# Side-chain changes in a minibinder for a RelE/StbE-family toxin

The binder covered a patch of β-strands, with adjoining loops and helices, on a type II toxin-antitoxin mRNA interferase of the RelE/StbE family from the Patescibacteria group. It was a 78-residue minibinder that met this surface with two helices.

Target sequence: MHLRTLTVRLKMSSIKSKRIEFTNLFNKQRDSAPLDVKIAFRDALELFLEHPTHAALRNHTLAGKYAGVHSIDVTADWRALYRKESEQIIFVALGTHAELYG

Starting binder: SKEELKELLEERKEIKEFIVNKKIRIKESYKVVQRAKGNPMLYEMRKDEFEMFKEMLIQYKKDLIEVEKEIEEAKKKL

Structure prediction before any mutation:
């Protein structure tokens, strides 16, 4: 497991911050993704950290087999999936709509 | 200082809450992994989540030990 942690402070009055974690599967999917998708994810992550509800991300919860998981748009057909824990944000998968849901 | 001790006591309380919550999450996650066995990608995703929750619990338990030490040291300074 990669031990990179990104701490995000969402309010100036908060003494807590959330860490950003990436699972092994996510890292494998990112490492094998096309370069333009890697760049797009970096940009989407930056936007997510500043404005997690920004309309361009289409941030939303998933249901059924993906209960407890959220989705954000990376490109027109690529998605990044994450879990929200009280103390962490965990990215769990990266892929096209067909790869993740098909 | 007295303020240092107060902050450490609050941190300990938060870590204990994280431990309780993560134990619950691990039990839930185990069931979710079993339900995912019919879908290889989903199974790998859920298994990664389960393993990460277990690693988080281990780290929180280490953090608790460390903050207990810091509390004892802070008490000695009073």
């Amino acid at each position: 497991m990669h031990l990179r942690t990104l701490t995000v402070r969402l309010k100036m009055s908060s003494i807590k911050s959330k860490r950003i974690e990436f699972t092994n599967l996510f890292n494998k999917q990112r490492d094998s993704a096309p370069l333009d998708v890697k760049i797009a994810f970096r940009d989407a992550l930056e936007l997510f950290l500043e404005h997690p509800t920004h309309a361009a991300l289409r941030n939303h919860t998933l249901a059924g087999k993906y209960a407890g998981v959220h989705s954000i748009d990376v490109t027109a057909d690529w998605r990044a999936l994450y879990r929200k824990e009280s103390e962490q944000i965990i990215f769990v998968a990266l892929g096209t709509h067909a790869e993740l849901y098909g | 200082s007295k303020e240092e001790l107060k902050e450490l006591l609050e941190e300990r309380k938060e870590i204990k809450e994280f431990i309780v919550n993560k134990k619950i999450r691990i039990k839930e996650s185990y069931k979710v992994v079993q339900r995912a066995k019919g879908n290889p990608m989903l199974y790998e995703m859920r298994k990664d989540e389960f393993e990460m929750f277990k690693e988080m619990l281990i780290q929180y338990k280490k953090d608790l030990i460390e903050v207990e030490k810091e509390i004892e040291e802070a008490k000695k300074k009073l």

No binder described here was made or assayed; all structures and binding effects are predictions. Each trial altered the reference, meaning the best design up to that point, and was compared with it.

## Trial 1: F53H and Y60L

In the binder's second helix, Phe53 lay against the target's Arg83 and Glu85, while Tyr60 touched and hydrogen-bonded to its Glu87. Predicted affinity decreased sharply, and the pair was discarded. No reliable binding mode emerged. Histidine is more polar than phenylalanine, and leucine lacks tyrosine's hydroxyl, so either could have been responsible.

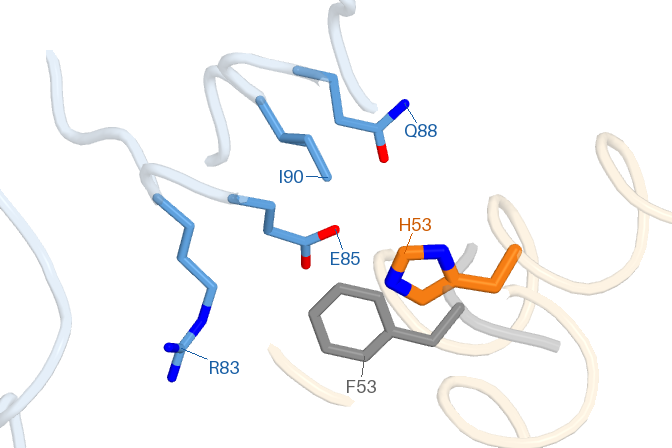
F53H near target residues Arg83, Glu85 and Ile90, with the old side chain gray, the new one orange and the target's residues blue. Dashes in these pictures mark polar contacts in a single prediction; only those that persist from model to model count as bonds in the text.

## Trial 2: E49H and F53L

The binder's Glu49 rested against the target's Arg83 and Val92, one helical turn from binder Phe53 and its contacts with Arg83 and Glu85. The pair was computed to be strongly unfavorable and was dropped. The binder's placement became uncertain, perhaps because histidine suited the space beside Arg83 poorly, although the two changes were not separated.

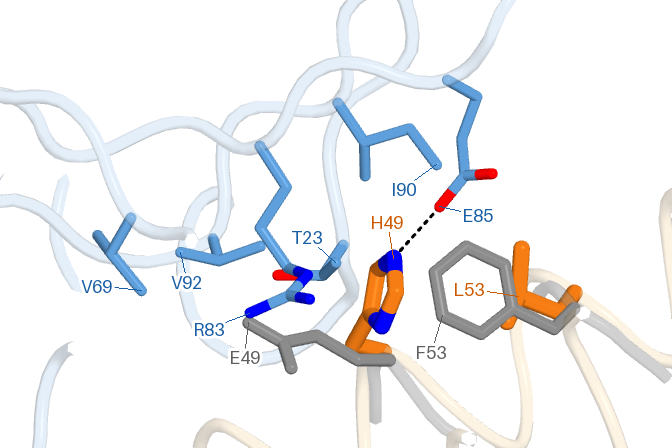
E49H and F53L beside target residues Arg83, Glu85, Ile90 and Val92.

## Trial 3: K22Y and L42Y

Lys22, in the binder's first helix, formed salt bridges with the target's Glu85 and Glu87. Leu42, in the second, leaned on the target's Lys65 and Tyr66. This variant was predicted to bind worse and was not kept. Its position on the target was unresolved; loss of the lysine's charge may have contributed.

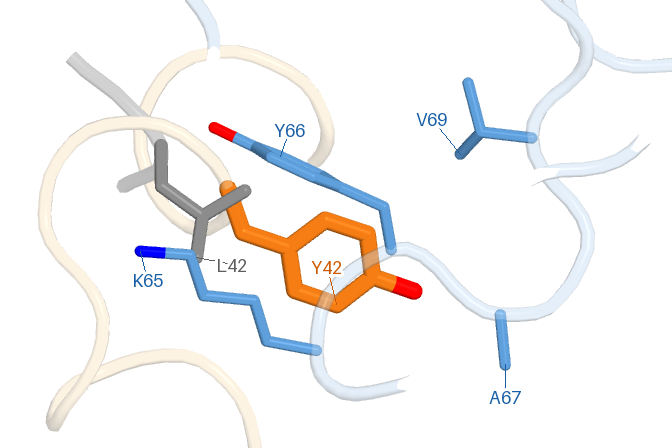
L42Y beside target residues Lys65 and Tyr66.

## Trial 4: M45F

The binder's Met45 nestled among the target's Leu25, Tyr66, Val92 and Ala93. Phenylalanine was predicted to diminish binding greatly, so methionine stayed. No dependable complex was obtained. A rigid ring probably could not fit a hydrophobic recess that accommodated a slender, flexible chain.

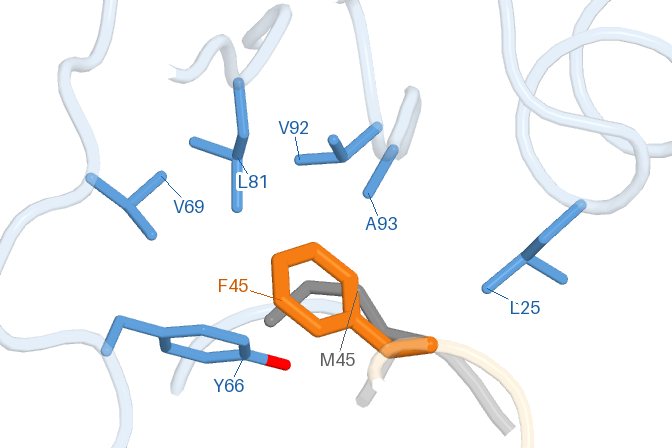
M45F among target residues Leu25, Tyr66, Val92 and Ala93.

## Trial 5: E44M

The binder's Glu44 touched the target's Leu25 and formed a salt bridge with its Lys28. Predicted affinity decreased, and the change was rejected. The variant had no well-defined docking position. Methionine removed a charge and made the site less polar, but the cause of the decline remained unclear.

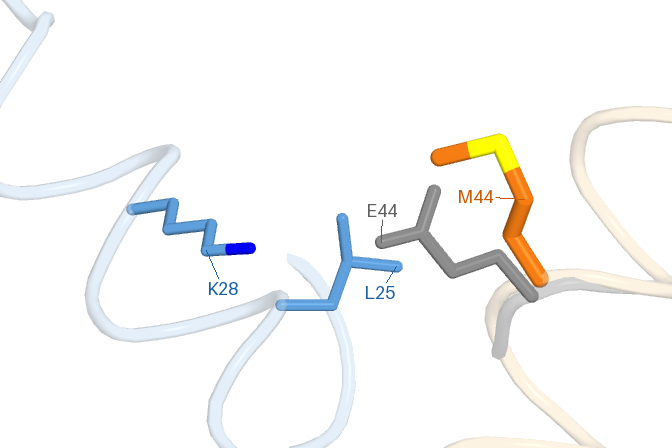
E44M near target residues Leu25 and Lys28.

## Trial 6: M56N

Met56, in the binder's second helix, lay over the target's Gln88 and Ile90. Asparagine was predicted to boost binding greatly, and this variant became the reference.

Asn56 hydrogen-bonded to the target's Glu21 and Gln88. Nearby, binder Phe53 gained contact with target Ile90, and binder Tyr60 touched and hydrogen-bonded to target Arg19, although binder Lys22 lost its bridge to Glu85. The short amide probably satisfied polar groups that methionine could only cover, while letting its aromatic neighbors settle closer.

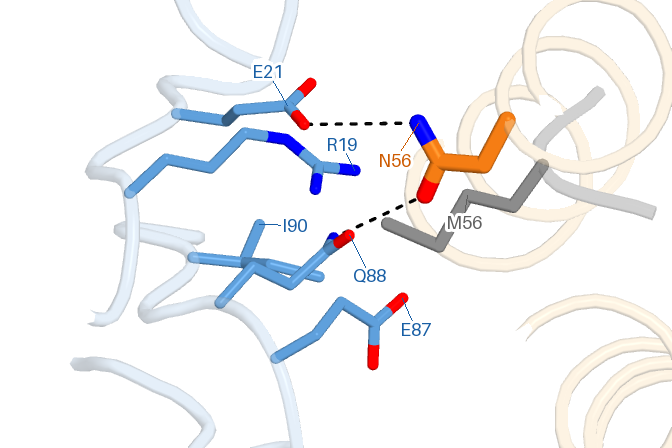
M56N among target residues Glu21, Gln88 and Ile90.

## Trial 7: E49I and F53L

In the new reference, the binder's Glu49 touched the target's Val92, and Phe53 met its Glu85 and Ile90. Predicted affinity was essentially unchanged, so the reference stood. Ile49 contacted both Arg83 and Val92, whereas Leu53 only grazed the target. Better packing at one site may have offset poorer packing at the other. Since F53L was shared with trial 2, histidine looked the likelier problem there, though the reference had changed in between.

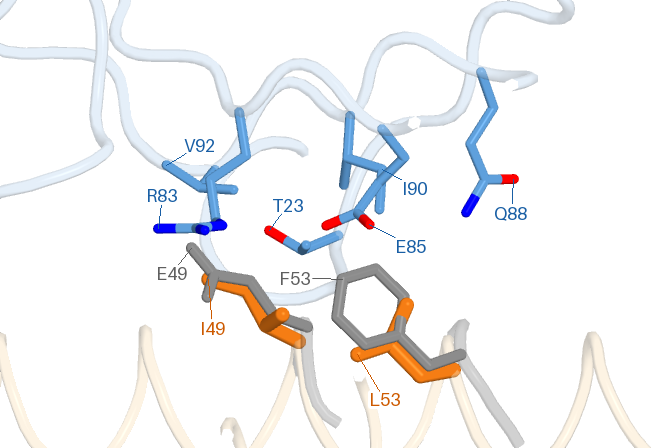
E49I and F53L near target residues Arg83, Glu85, Ile90 and Val92.

## Trial 8: F18D and K22Q

The binder's Phe18 and Lys22 both engaged the target's Glu87, through packing and a salt bridge respectively. Replacing them was computed to be highly unfavorable, and both were retained. The variant could not be placed with confidence. Adding a negative charge while removing a positive one plausibly ill suited this acidic loop.

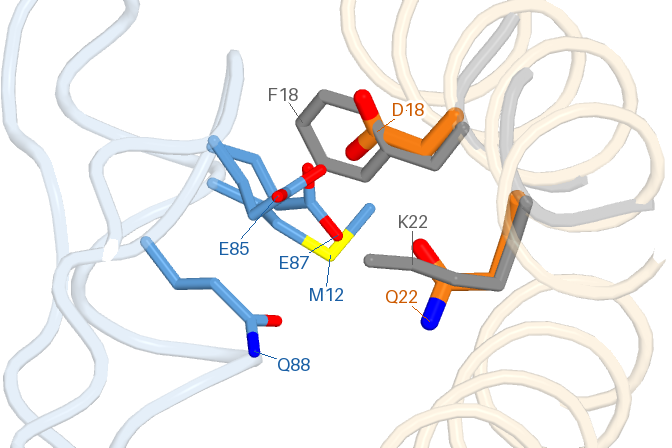
F18D and K22Q, laid onto the earlier design's pose, near target residues Glu85, Glu87 and Gln88.

## Trial 9: K22Y

Here the binder's Lys22, the salt-bridge partner of target Glu87, was changed alone. The variant was predicted to bind far worse and was set aside. No convincing arrangement was found, suggesting that a neutral ring could not stand in for the charged amine. This change alone might therefore have accounted for trial 3.

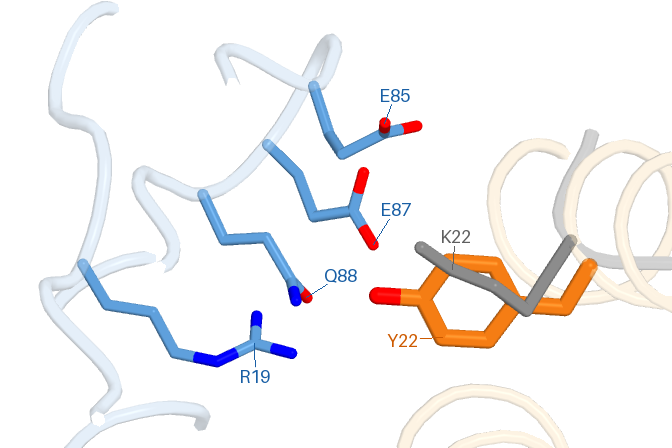
K22Y, laid onto the earlier design's pose, near target residues Glu85 and Glu87.

## Trial 10: E49D

The binder's Glu49 reached the target's Val92. With aspartate, predicted affinity decreased steeply, so glutamate remained. The binding mode became doubtful despite the conserved charge. Aspartate is one methylene shorter and probably offered too little nonpolar surface, which both glutamate and isoleucine could supply.

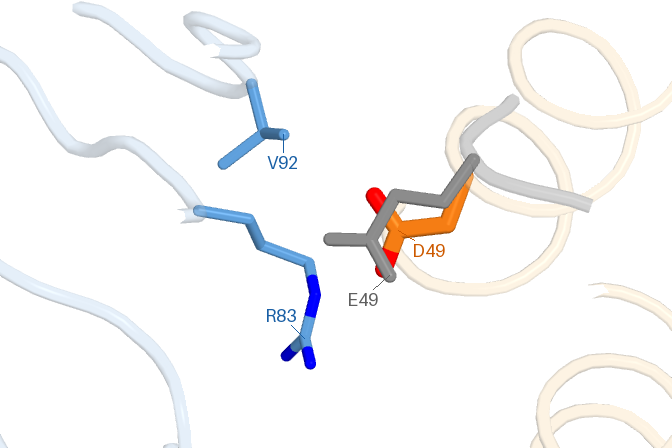
E49D, laid onto the earlier design's pose, beside target residues Arg83 and Val92.

## Trial 11: E55Q and N56Q

The binder's Glu55 had no persistent target contact, while Asn56 hydrogen-bonded to the target's Glu21 and Gln88. Together the changes were predicted to diminish binding severely, and neither was adopted. Gln55 remained unengaged, and Gln56 bonded only to Gln88. Binder Tyr60 also lost its hold on target Arg19 and its packing against Glu87. The longer amide was the likelier cause, though it was not tested alone.

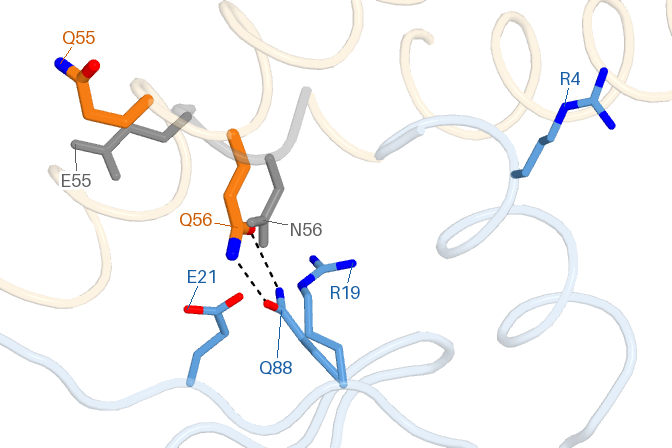
N56Q and E55Q near target residues Arg19, Glu21 and Gln88.

## Trial 12: D48F

The binder's Asp48 touched the target's Thr23 and hydrogen-bonded to the backbone of its Leu25. Phenylalanine was computed to be very unfavorable and was not carried forward. The prediction gave no trustworthy placement. A bulky ring cannot accept that backbone hydrogen bond and may also have crowded the site.

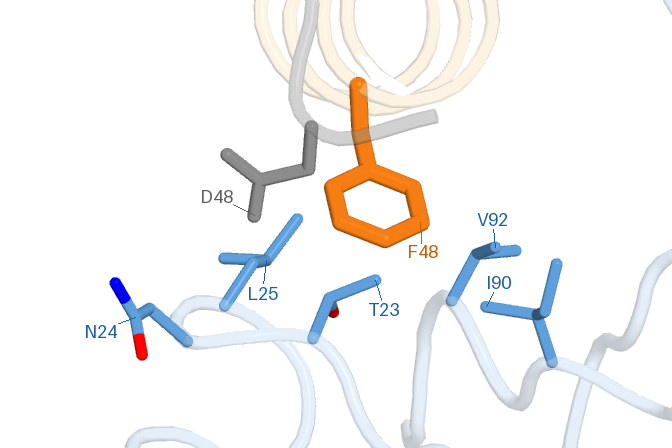
D48F beside target residues Thr23, Asn24 and Leu25.

## Trial 13: Y60E

The binder's Tyr60 lay against the target's Arg19 and Glu87 and hydrogen-bonded to both. Predicted affinity decreased markedly, leaving the reference in place. Glu60 merely brushed Arg19, and the salt bridge between binder Glu44 and target Lys28 disappeared. An opposite charge near Arg19 apparently could not replace the ring's reach and hydroxyl, and Glu87 may have repelled it.

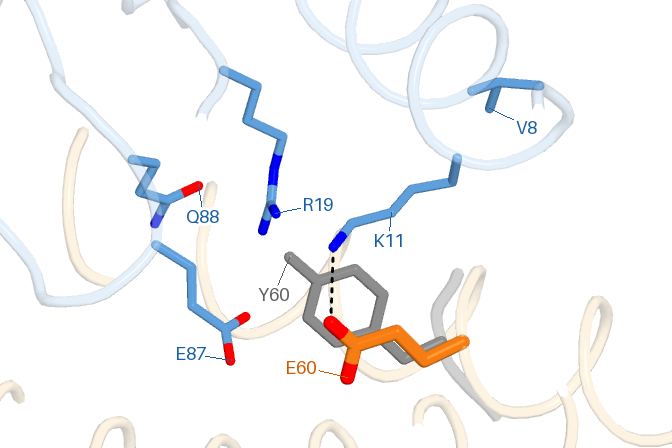
Y60E near target residues Arg19 and Glu87.

## Trial 14: E14F and L42F

The binder's Glu14 now made no lasting target contact, and Leu42 rested on the target's Lys65 and Tyr66. The variant was predicted to bind about equally well and did not displace the reference. Phe14 stayed clear of the target, while Phe42 kept leucine's partners, suggesting room for a ring there. Elsewhere, small packing gains accompanied lost hydrogen bonds to target Ala67 and Glu21.

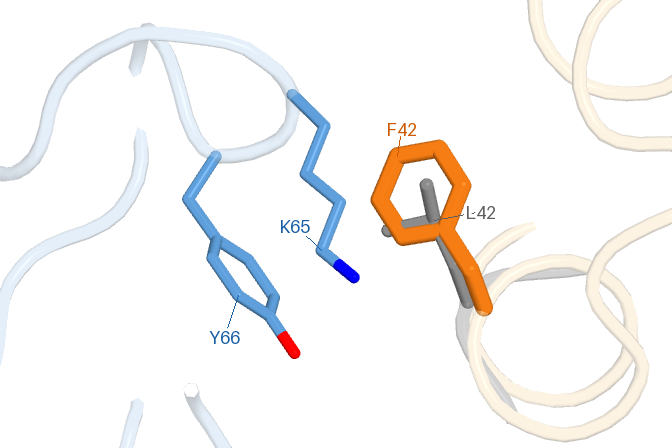
L42F beside target residues Lys65 and Tyr66.

## Trial 15: M52N and D63L

The binder's Met52 spanned the target's Glu21, Thr23 and Ile90, whereas Asp63 only skimmed its Thr5. This pair was predicted to bind much worse and was discarded. The complex was poorly defined. Loss of methionine's broad packing seemed the more likely cause, but D63L could not be excluded.

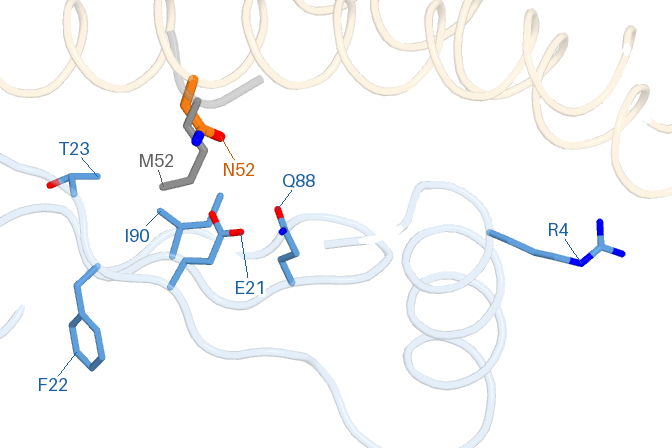
M52N near target residues Glu21, Thr23 and Ile90.

## Trial 16: K22M

Methionine replaced the binder's Lys22, which paired with the target's Glu87. The change was predicted to diminish binding substantially, so lysine was kept. No secure binding mode remained. Because methionine resembles lysine in shape, the result pointed to the positive charge as the important feature.

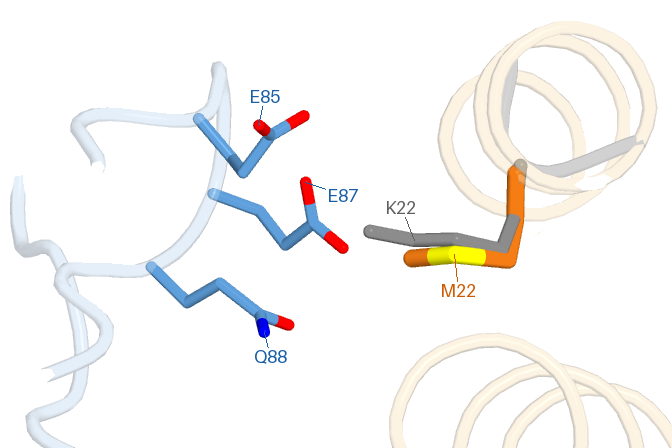
K22M, laid onto the earlier design's pose, near target residues Glu85 and Glu87.

## Trial 17: E11L

Glu11, in the binder's first helix, had no stable contact with the target. Leucine was computed to be strongly unfavorable and was rejected. Leu11 met the target's Met12, and the binder shifted, losing the contacts of Phe18 and Lys22 with target Glu87 and the bridge to target Lys28. The new hydrophobic contact may have drawn it away from a better arrangement.

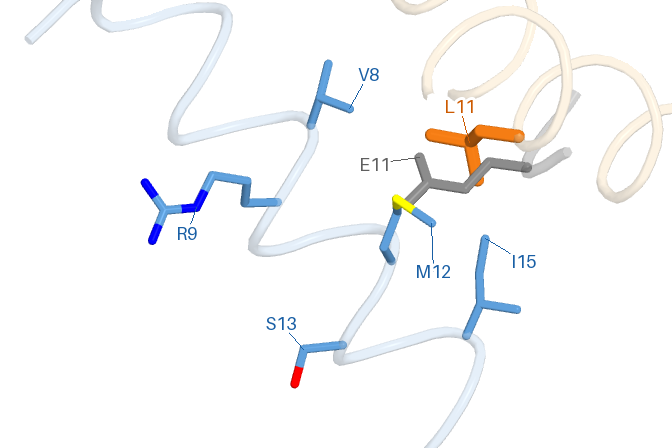
E11L near target residues Met12 and Ile15.

## Trial 18: E11Y and E44R

The binder's Glu11 lacked a steady partner, while Glu44 touched the target's Leu25 and paired with its Lys28. Predicted affinity increased, and the variant became the reference.

Tyr11 made no regular target contact. Arg44 still touched Leu25 but placed a like charge near Lys28, so that salt bridge was evidently dispensable. Binder Met45 and Arg25 gained packing against target Leu81 and Glu85 respectively, while binder Glu49 left Val92. These contacts did not clearly explain the gain, and neither change could be credited alone.

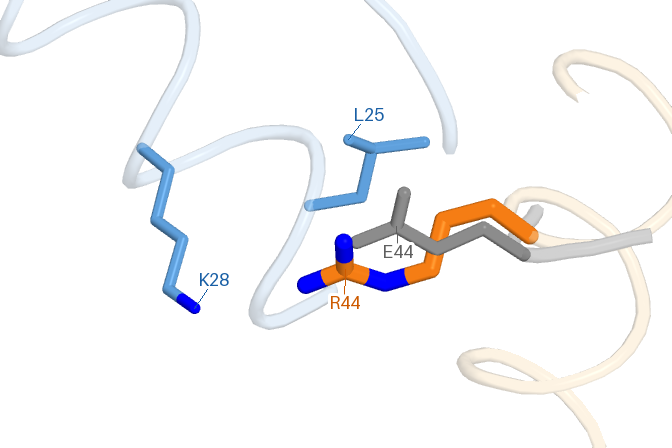
E44R near target residues Leu25 and Lys28.

## The resulting design

The best design carried E11Y, E44R and M56N. It had a confidently modelled interface and was predicted to bind far better than the starting binder.

Final binder: SKEELKELLEYRKEIKEFIVNKKIRIKESYKVVQRAKGNPMLYRMRKDEFEMFKENLIQYKKDLIEVEKEIEEAKKKL

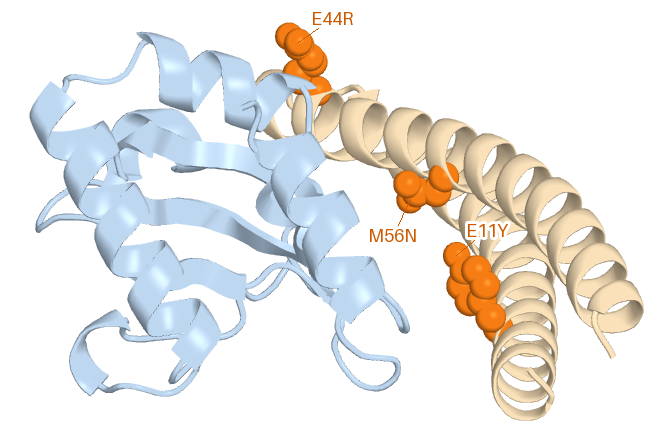
The final complex, with the target pale blue, the binder pale orange and side chains that differ from the start shown as orange spheres.

## What the predictions favored

The binder's second helix carried most of the interface. The predictions favored flexible Met45 against the target's Leu81, Val92 and Ala93, and Asp48 as an acceptor for the backbone of target Leu25. Position 49 suited glutamate, which finally formed a salt bridge with target Arg83. Less directly, the paired changes supported Met52 and Phe53 as cover for target Ile90. The clearest gain came from a short amide, Asn56, between the target's Glu21 and Gln88, with binder Tyr60 linking target Arg19 and Glu87. On the first helix, position 22 needed a positive charge facing Glu87.

Binder positions 14 and 42 appeared to tolerate phenylalanine, and isoleucine at 49 was neutral alongside Leu53. The predictions argued against rings at 45 and 48, aspartate at 49, glutamate at 60, uncharged residues at 22, methionine at 44, leucine at 11 and, probably, a longer amide at 56.